Target, a polymerase nucleotidyl transferase domain-containing protein from Campylobacterota: MPDKNQILSTLRAYKEEYGNRYGIEEIGIFGSYARGDAKEDSDVDIFLKLRHSNLFLLSRIRIELEELLGIHTDLVQLRERMNQSLKKHIEQEAISA

Starting binder, a 63-residue minibinder: DFEQALRNALRFIRENSNYDYDYEEYLRQLEEFAREYGLDDPDDRRIYRRVRRILLRRIRRRQ

Co-folded model of the target and the binder:
Amino acid sequence: MPDKNQILSTLRAYKEEYGNRYGIEEIGIFGSYARGDAKEDSDVDIFLKLRHSNLFLLSRIRIELEELLGIHTDLVQLRERMNQSLKKHIEQEAISA
Amino acid sequence: DFEQALRNALRFIRENSNYDYDYEEYLRQLEEFAREYGLDDPDDRRIYRRVRRILLRRIRRRQ
């Protein structure tokens, strides 16, 4: 089970390498790994901000991050128009890479 | 690879179902993608239909 710092380091490197090409404005974690209460079977919850919403790009990023981290990930795009309760919840826990 | 992109999209929307996504925009992108690359292969058509059906269902449920 990778720790929080290893996950953030991986996300930081990913953004440095692919951020311009993919239009990634911000990437980080929330949920159990950000809170420090992750279990052995916990997914990594990853948020990102993209310049443009893109289904195929999101699916590609998710696969690439799962390969790099070796853990199942949930990937959420933070947008202005989304469920505001969820957005606020994510922002309260968010740790940017 | 067209088939792989469809499979990746299907996996993503099925496995990342817990969060709010821009499903109307994704449907538009899916339909444009299919128009650009074509659905001549039956396996591609089947995966396309599954992705489309899921997106439509989620759009409907938000209403």
């Amino acid at each position: 089970m990778p720790d929080k710092n290893q996950i953030l380091s991986t996300l930081r490197a990913y953004k440095e390498e692919y951020g311009n090409r993919y239009g990634i404005e911000e990437i980080g974690i929330f949920g159990s790994y950000a809170r420090g209460d992750a279990k052995e079977d916990s997914d990594v919850d990853i948020f990102l901000k993209l310049r443009h919403s893109n289904l195929f790009l999101l699916s590609r990023i998710r696969i690439e991050l799962e390969e790099l981290l070796g853990i199942h990930t949930d990937l959420v795009q933070l947008r202005e128009r989304m469920n505001q309760s969820l957005k606020k919840h994510i922002e309260q826990e968010a740790i940017s890479a | 690879d067209f088939e792989q992109a469809l499979r990746n999209a299907l996996r993503f929307i099925r496995e990342n179902s817990n969060y709010d996504y821009d499903y109307e925009e994704y449907l538009r992108q899916l339909e444009e993608f299919a128009r650009e690359y074509g659905l001549d292969d039956p396996d591609d058509r089947r995966i396309y239909r599954r992705v489309r059906r899921i997106l439509l269902r989620r759009i409907r449920r938000r209403q």

The site on the target combines a greasy helical patch (L55, F56, L58, I63), nearby charges (R60, R62, E66), a strand (D74 to Q77) and a loop (R79, M82, N83). All structures and effects on binding here come from prediction, not laboratory tests. Every swap is in the binder, and each variant is built on the best design so far, called the template.

## Variant 1

Y19E+D20H+R62Q alters two loop contacts. Y19 lies against target F30, D74, V76 and L86 and hydrogen-bonds to D45, while D20 engages target R79, M82 and N83. The binder's own R62 has no lasting partner.

In summary, predicted binding falls sharply. No reliable pose emerges, perhaps because the loop loses two sets of contacts at once.

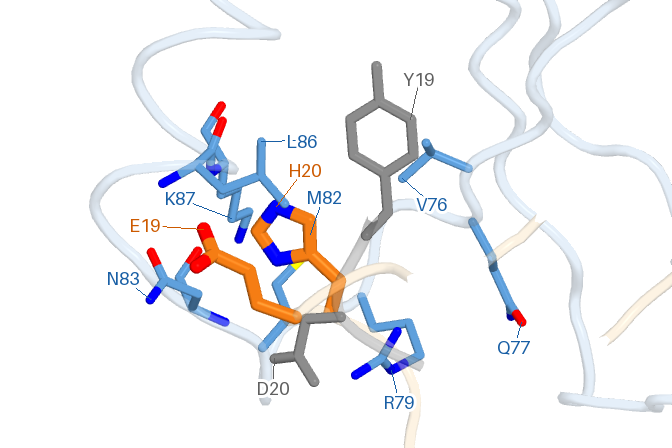
D20H and Y19E overlaid on the template's pose near target V76, M82, N83 and L86, with old side chains gray, new ones orange and target residues blue. Throughout, dashed lines are the polar contacts of just the one model drawn; the text goes by what most predictions agree on, which may be fewer bonds.

## Variant 2

Let's talk about N16I+Y19A+Y26Q. N16 hydrogen-bonds to the target's L75 backbone, Y19 reaches target V76 and its neighbors, and Y26 covers target L55 and L58.

The combination badly hurts predicted binding, leaving the placement uncertain. Removing two rings and a hydrogen bond together may be too much.

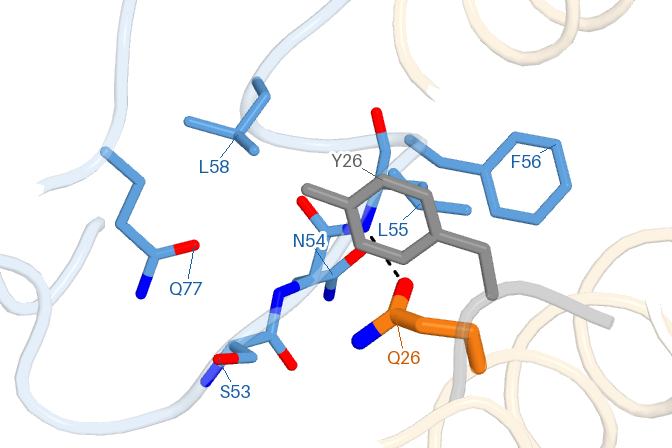
Y26Q beside target L55 and L58.

## Variant 3

In A9M+F12T+F33E, A9 starts against target L55 and F56, F33 against F56, and F12 among L55, L58, S59, R62 and L75.

Our calculations indicate that these swaps disfavor complex formation. M9 and E33 keep their partners, but T12 reaches only target R62, with a hydrogen bond. That probably cannot replace a ring's hydrophobic packing.

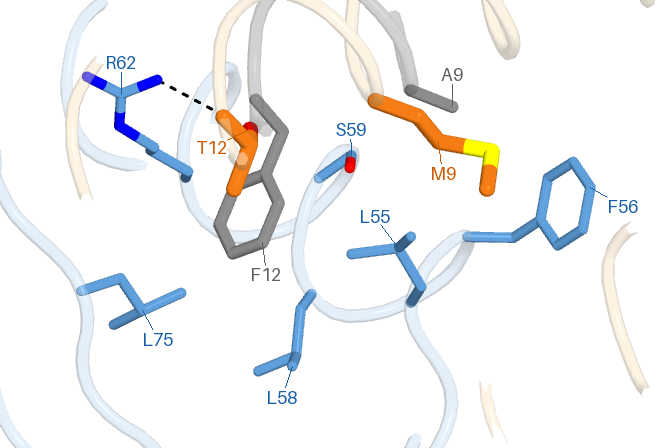
F12T and A9M near target L55, F56, L58 and R62.

## Variant 4

F12S+I13M+Y21F changes the ring on the target's leucine patch, I13, which grazes target L55, and Y21, which hydrogen-bonds to the target's L75 backbone.

Swap these in and the binder is predicted to be far weaker, with no trustworthy pose. Serine is likely too small and polar for the patch, and phenylalanine lacks tyrosine's hydroxyl.

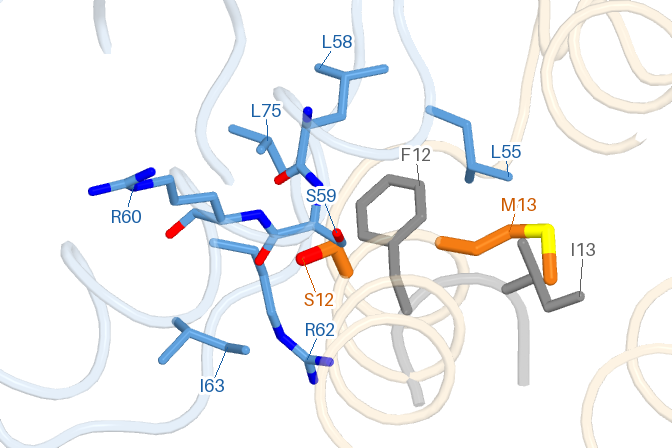
F12S and I13M overlaid on the template's pose near target L55, L58 and S59.

## Variant 5

Next is E15F+N18T+Q29K. E15 forms a salt bridge with target R62, N18 has no stable contact, and Q29 hydrogen-bonds to the backbone of target S53 and L55.

Under these swaps, predicted affinity drops steeply and the pose is unresolved. Lysine can donate hydrogen bonds but cannot accept them as glutamine does, which may contribute.

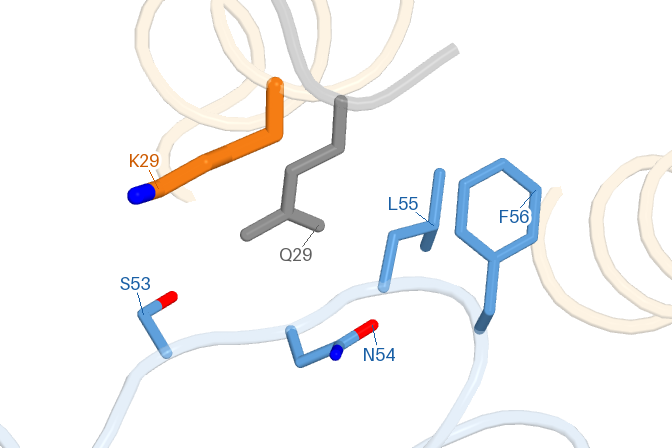
Q29K beside target S53, N54 and L55.

## Variant 6

R11I+D20L+D22Q replaces R11, salt-bridged to target E66 and close to R62; D20, on the target's loop; and D22, which brushes target R79.

This variant shows reduced predicted binding. I11 only skims target R62 and L20 loses its grip. Q22 and E25 pick up target R79, apparently too little to offset the lost polar contacts, which include Y21's hydrogen bond.

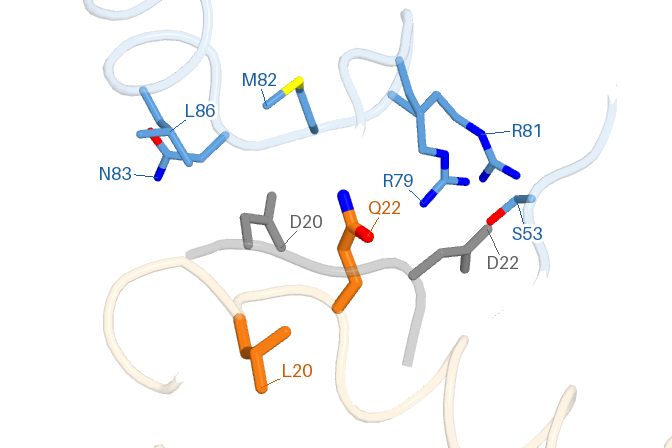
D20L and D22Q near target R79, M82 and N83.

## Variant 7

N16V+Y19D+D20R rewrites the binder's loop, where N16 holds the target's L75 backbone, Y19 covers D74, V76 and L86, and D20 meets R79, M82 and N83.

The net change in predicted binding is about nil. V16 and D19 touch little, but R20 settles on target V76, Y21 moves to M82, and D22 pairs with R79. The loop seems to compensate by rearranging.

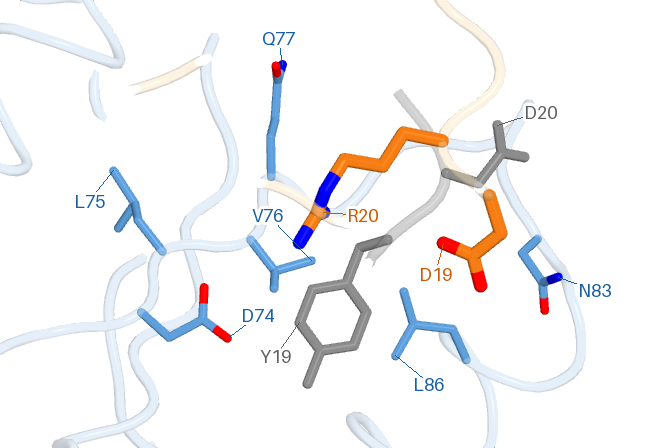
Y19D and D20R near target V76 and N83, with the old binder overlaid on the new pose.

## Variant 8

Consider N8R+D20H+D43E. N8 rests on target I63, D20 on the target's loop at R79, M82 and N83, and D43 has no regular partner.

These swaps help predicted binding, and this becomes the template. R8 keeps target I63 but approaches the like-charged R60, H20 and E43 make no lasting contact, and Y19 loses target F30 and D45. The contacts do not explain the gain.

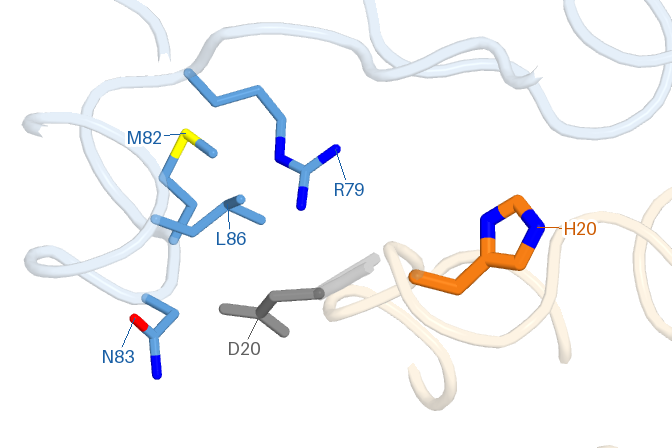
D20H near target R79, M82 and N83.

## Variant 9

In R11H+Y19I+Y21M, R11 starts paired with target E66, Y19 on D74, V76 and L86, and Y21 on N83.

The calculations strongly disfavor this complex and find no dependable pose. Shorter, mostly neutral histidine probably cannot keep the salt bridge, and the loop also loses two rings.

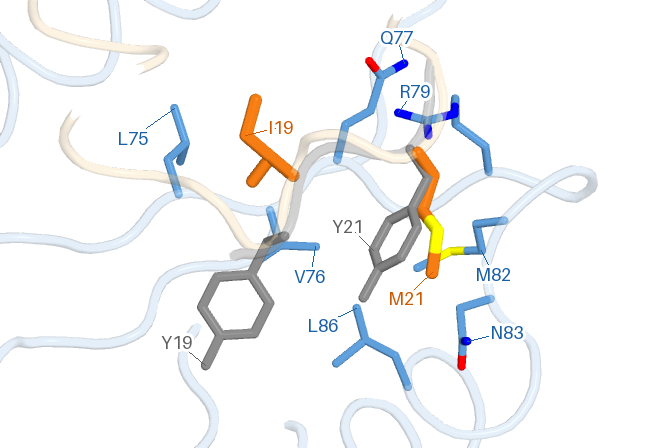
Y19I and Y21M overlaid on the template's pose near target V76, N83 and L86.

## Variant 10

R8N+Y26I+F33M acts along the greasy patch: R8 touches target I63, Y26 touches L55 and L58, and F33 touches F56.

With these in place, the binder is expected to be much weaker, and its placement is unclear. Both ring replacements are hydrophobic, so shape may matter, though undoing N8R could also contribute.

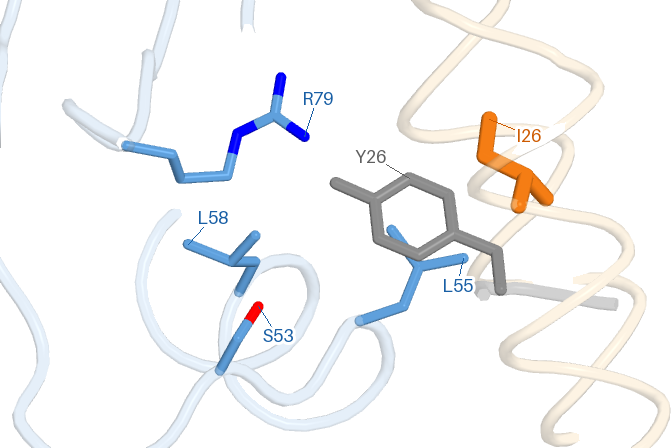
Y26I beside target L55 and L58.

## Variant 11

R8S+Y21M+Y26E replaces the residues lying on target I63, on N83, and on L55 and L58, respectively.

Computed affinity goes down sharply, with no convincing pose. A carboxylate beside two leucines is a plausible cost, but it is not tested alone.

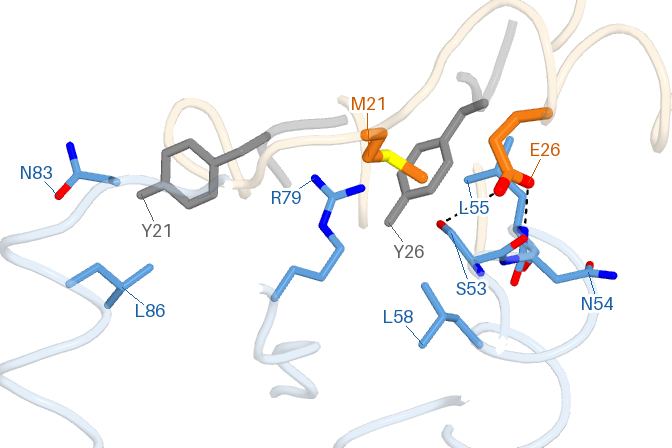
Y26E and Y21M near target L55, L58 and N83.

## Variant 12

S17P+P42E+V51A changes one loop residue and two in the binder's third helix, none in sustained contact with the target.

The variant shows improved predicted binding and is the new template. The new residues also stay off the target, while Y19 regains target F30 and D45 and N16 loses the L75 backbone. The benefit is probably indirect, perhaps from proline stiffening the loop.

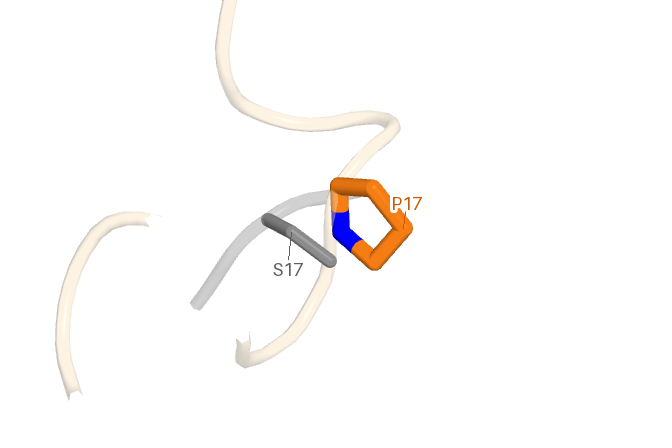
S17P, with no target residue close enough to draw.

## Variant 13

Now take Y19D+E25P+Q29H. Y19 is bedded against target F30, D74, V76 and L86, E25 pairs with R79, and Q29 holds the S53 and L55 backbone.

The predicted direction is steeply downward. H29 keeps those hydrogen bonds, but D19 has only a backbone link to target N83, and P25 gives up the salt bridge. Since Y19D is tolerated in variant 7, lost compensation or a proline-strained helix may be responsible.

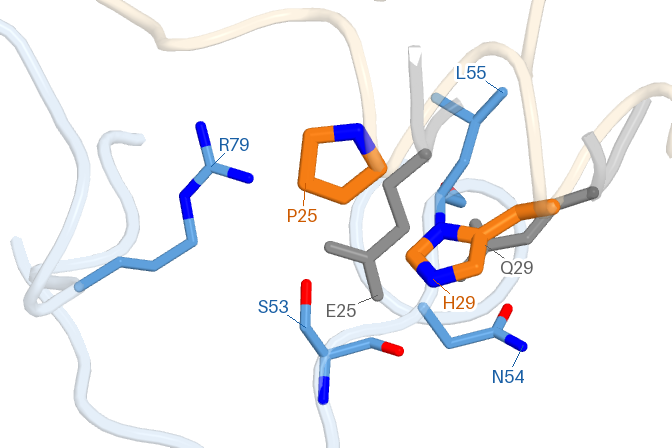
Q29H and E25P near target S53, L55 and R79.

## Variant 14

Let's look at F12L+Y19D+D22S. F12 fills the patch around target L55 and L58, Y19 covers V76 and its neighbors, and D22 pairs with R79.

This greatly hurts modelled binding. The pose shifts: L12 keeps only target L55, D19 and S22 disengage, and the R11 and E15 salt bridges break. Leucine may be too small to anchor the first helix.

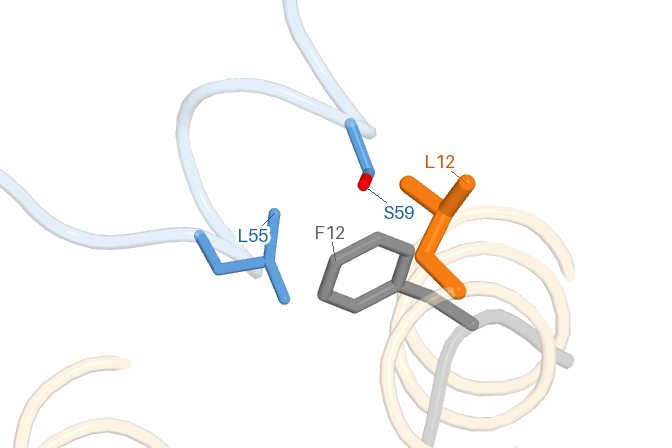
F12L near target L55 and S59, with the old binder overlaid on the new pose.

## Variant 15

In E15A+D22R+F33R, E15 starts bonded to target R62 and H72, D22 to R79, and F33 lies on F56.

Our calculations indicate a roughly neutral effect, so the template stays. A15 only grazes target D74, R22 hydrogen-bonds to S53 and Q77 despite the nearby positive R79, and R33 still covers F56. New hydrogen bonds may balance the lost salt bridges.

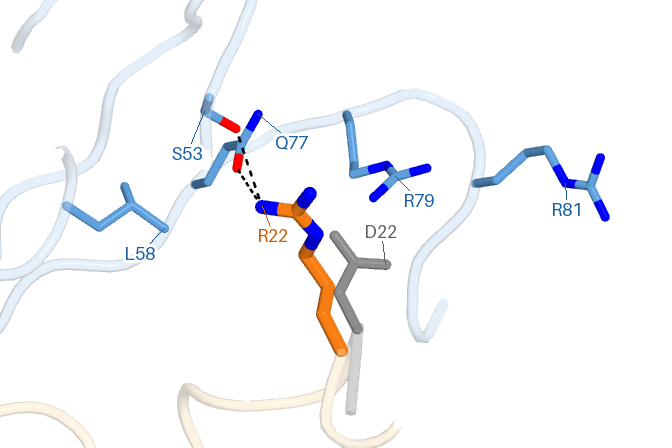
D22R near target S53, Q77 and R79.

## Variant 16

N16V+E25Q+Y26A replaces N16, now hydrogen-bonded to target D74; E25, paired with R79; and Y26, on L55 and L58.

Swap these in and the binder is predicted to be stronger, so it takes over as template. V16 leans on target R62, Q25 skims S53, and A26 keeps L55. Y19 leaves target F30, D45 and D74, while H20 gains V76 and hydrogen-bonds to the L75 and Q77 backbone. Smaller side chains may let the loop settle against the strand.

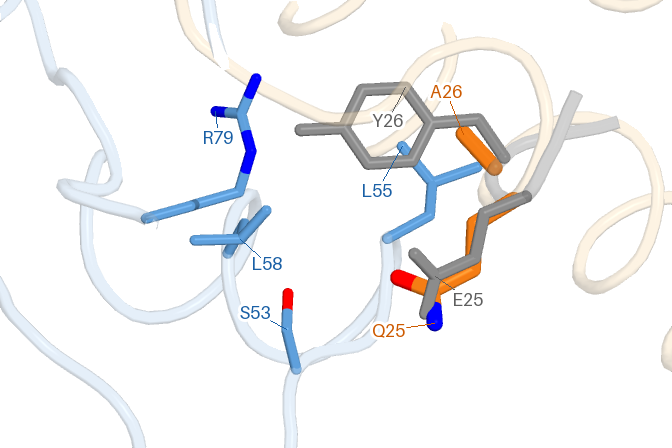
Y26A and E25Q near target S53, L55 and R79.

## Variant 17

E15P+Y19L+A26V changes the partners of target R62, N83 and L55, respectively.

Under these swaps, expected affinity plunges and no clear pose remains. Proline may distort the first helix, and branched valine may crowd a spot that suits alanine.

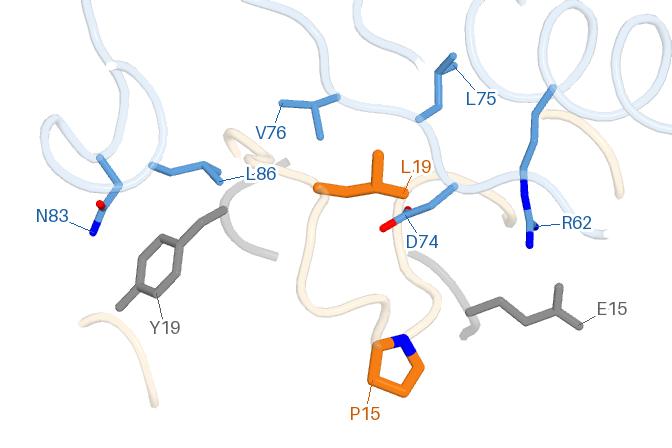
Y19L and E15P overlaid on the template's pose near target R62, V76 and N83.

## Variant 18

A5F+A9Q+E15L replaces A5, just reaching target F56; A9, against L55 and F56; and E15, paired with R62.

This variant shows greatly reduced predicted binding and no credible pose. Enlarging both alanines may push the helix off the patch.

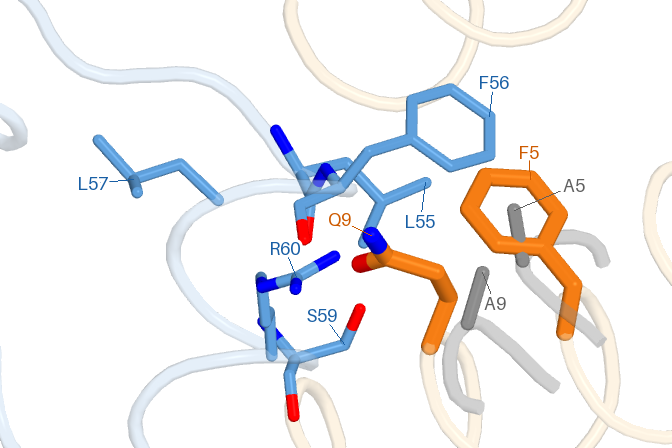
A9Q and A5F overlaid on the template's pose near target L55 and F56.

## The final design

The best design is variant 16, carrying N8R+D20H+D43E, S17P+P42E+V51A and N16V+E25Q+Y26A. Its modelled interface is confident, and its predicted binding is far better than the starting binder's.

Final sequence: DFEQALRRALRFIREVPNYHYDYEQALRQLEEFAREYGLDDEEDRRIYRRARRILLRRIRRRQ

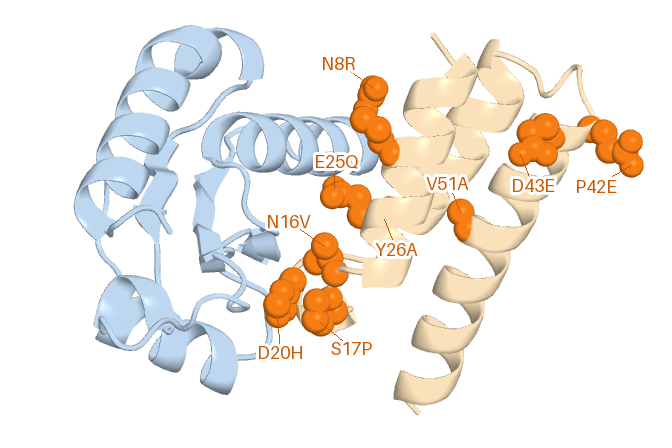
The final complex, target pale blue and binder pale orange, with side chains that differ from the start as orange spheres.

Because swaps come in groups, lessons about single positions are inferences. On the target's greasy patch, the predictions favor a large ring at binder position 12 and small alanines at 9 and 26, with R8 on target I63. Position 33 covers target F56 with phenylalanine, though arginine appears tolerable.

Around the patch, they favor R11 pairing with target E66, Q29 holding the S53 and L55 backbone, and E15 and V16 against R62, although the E15 salt bridge can be traded away. In the binder's loop, they favor H20 hydrogen-bonding along the target's strand, supported by P17, with tyrosines kept at 19 and 21.

The predictions argue against shrinking F12, enlarging A5 and A9 together, putting proline at 15 or 25, placing branched or polar residues at 26, and stripping loop contacts without replacing them.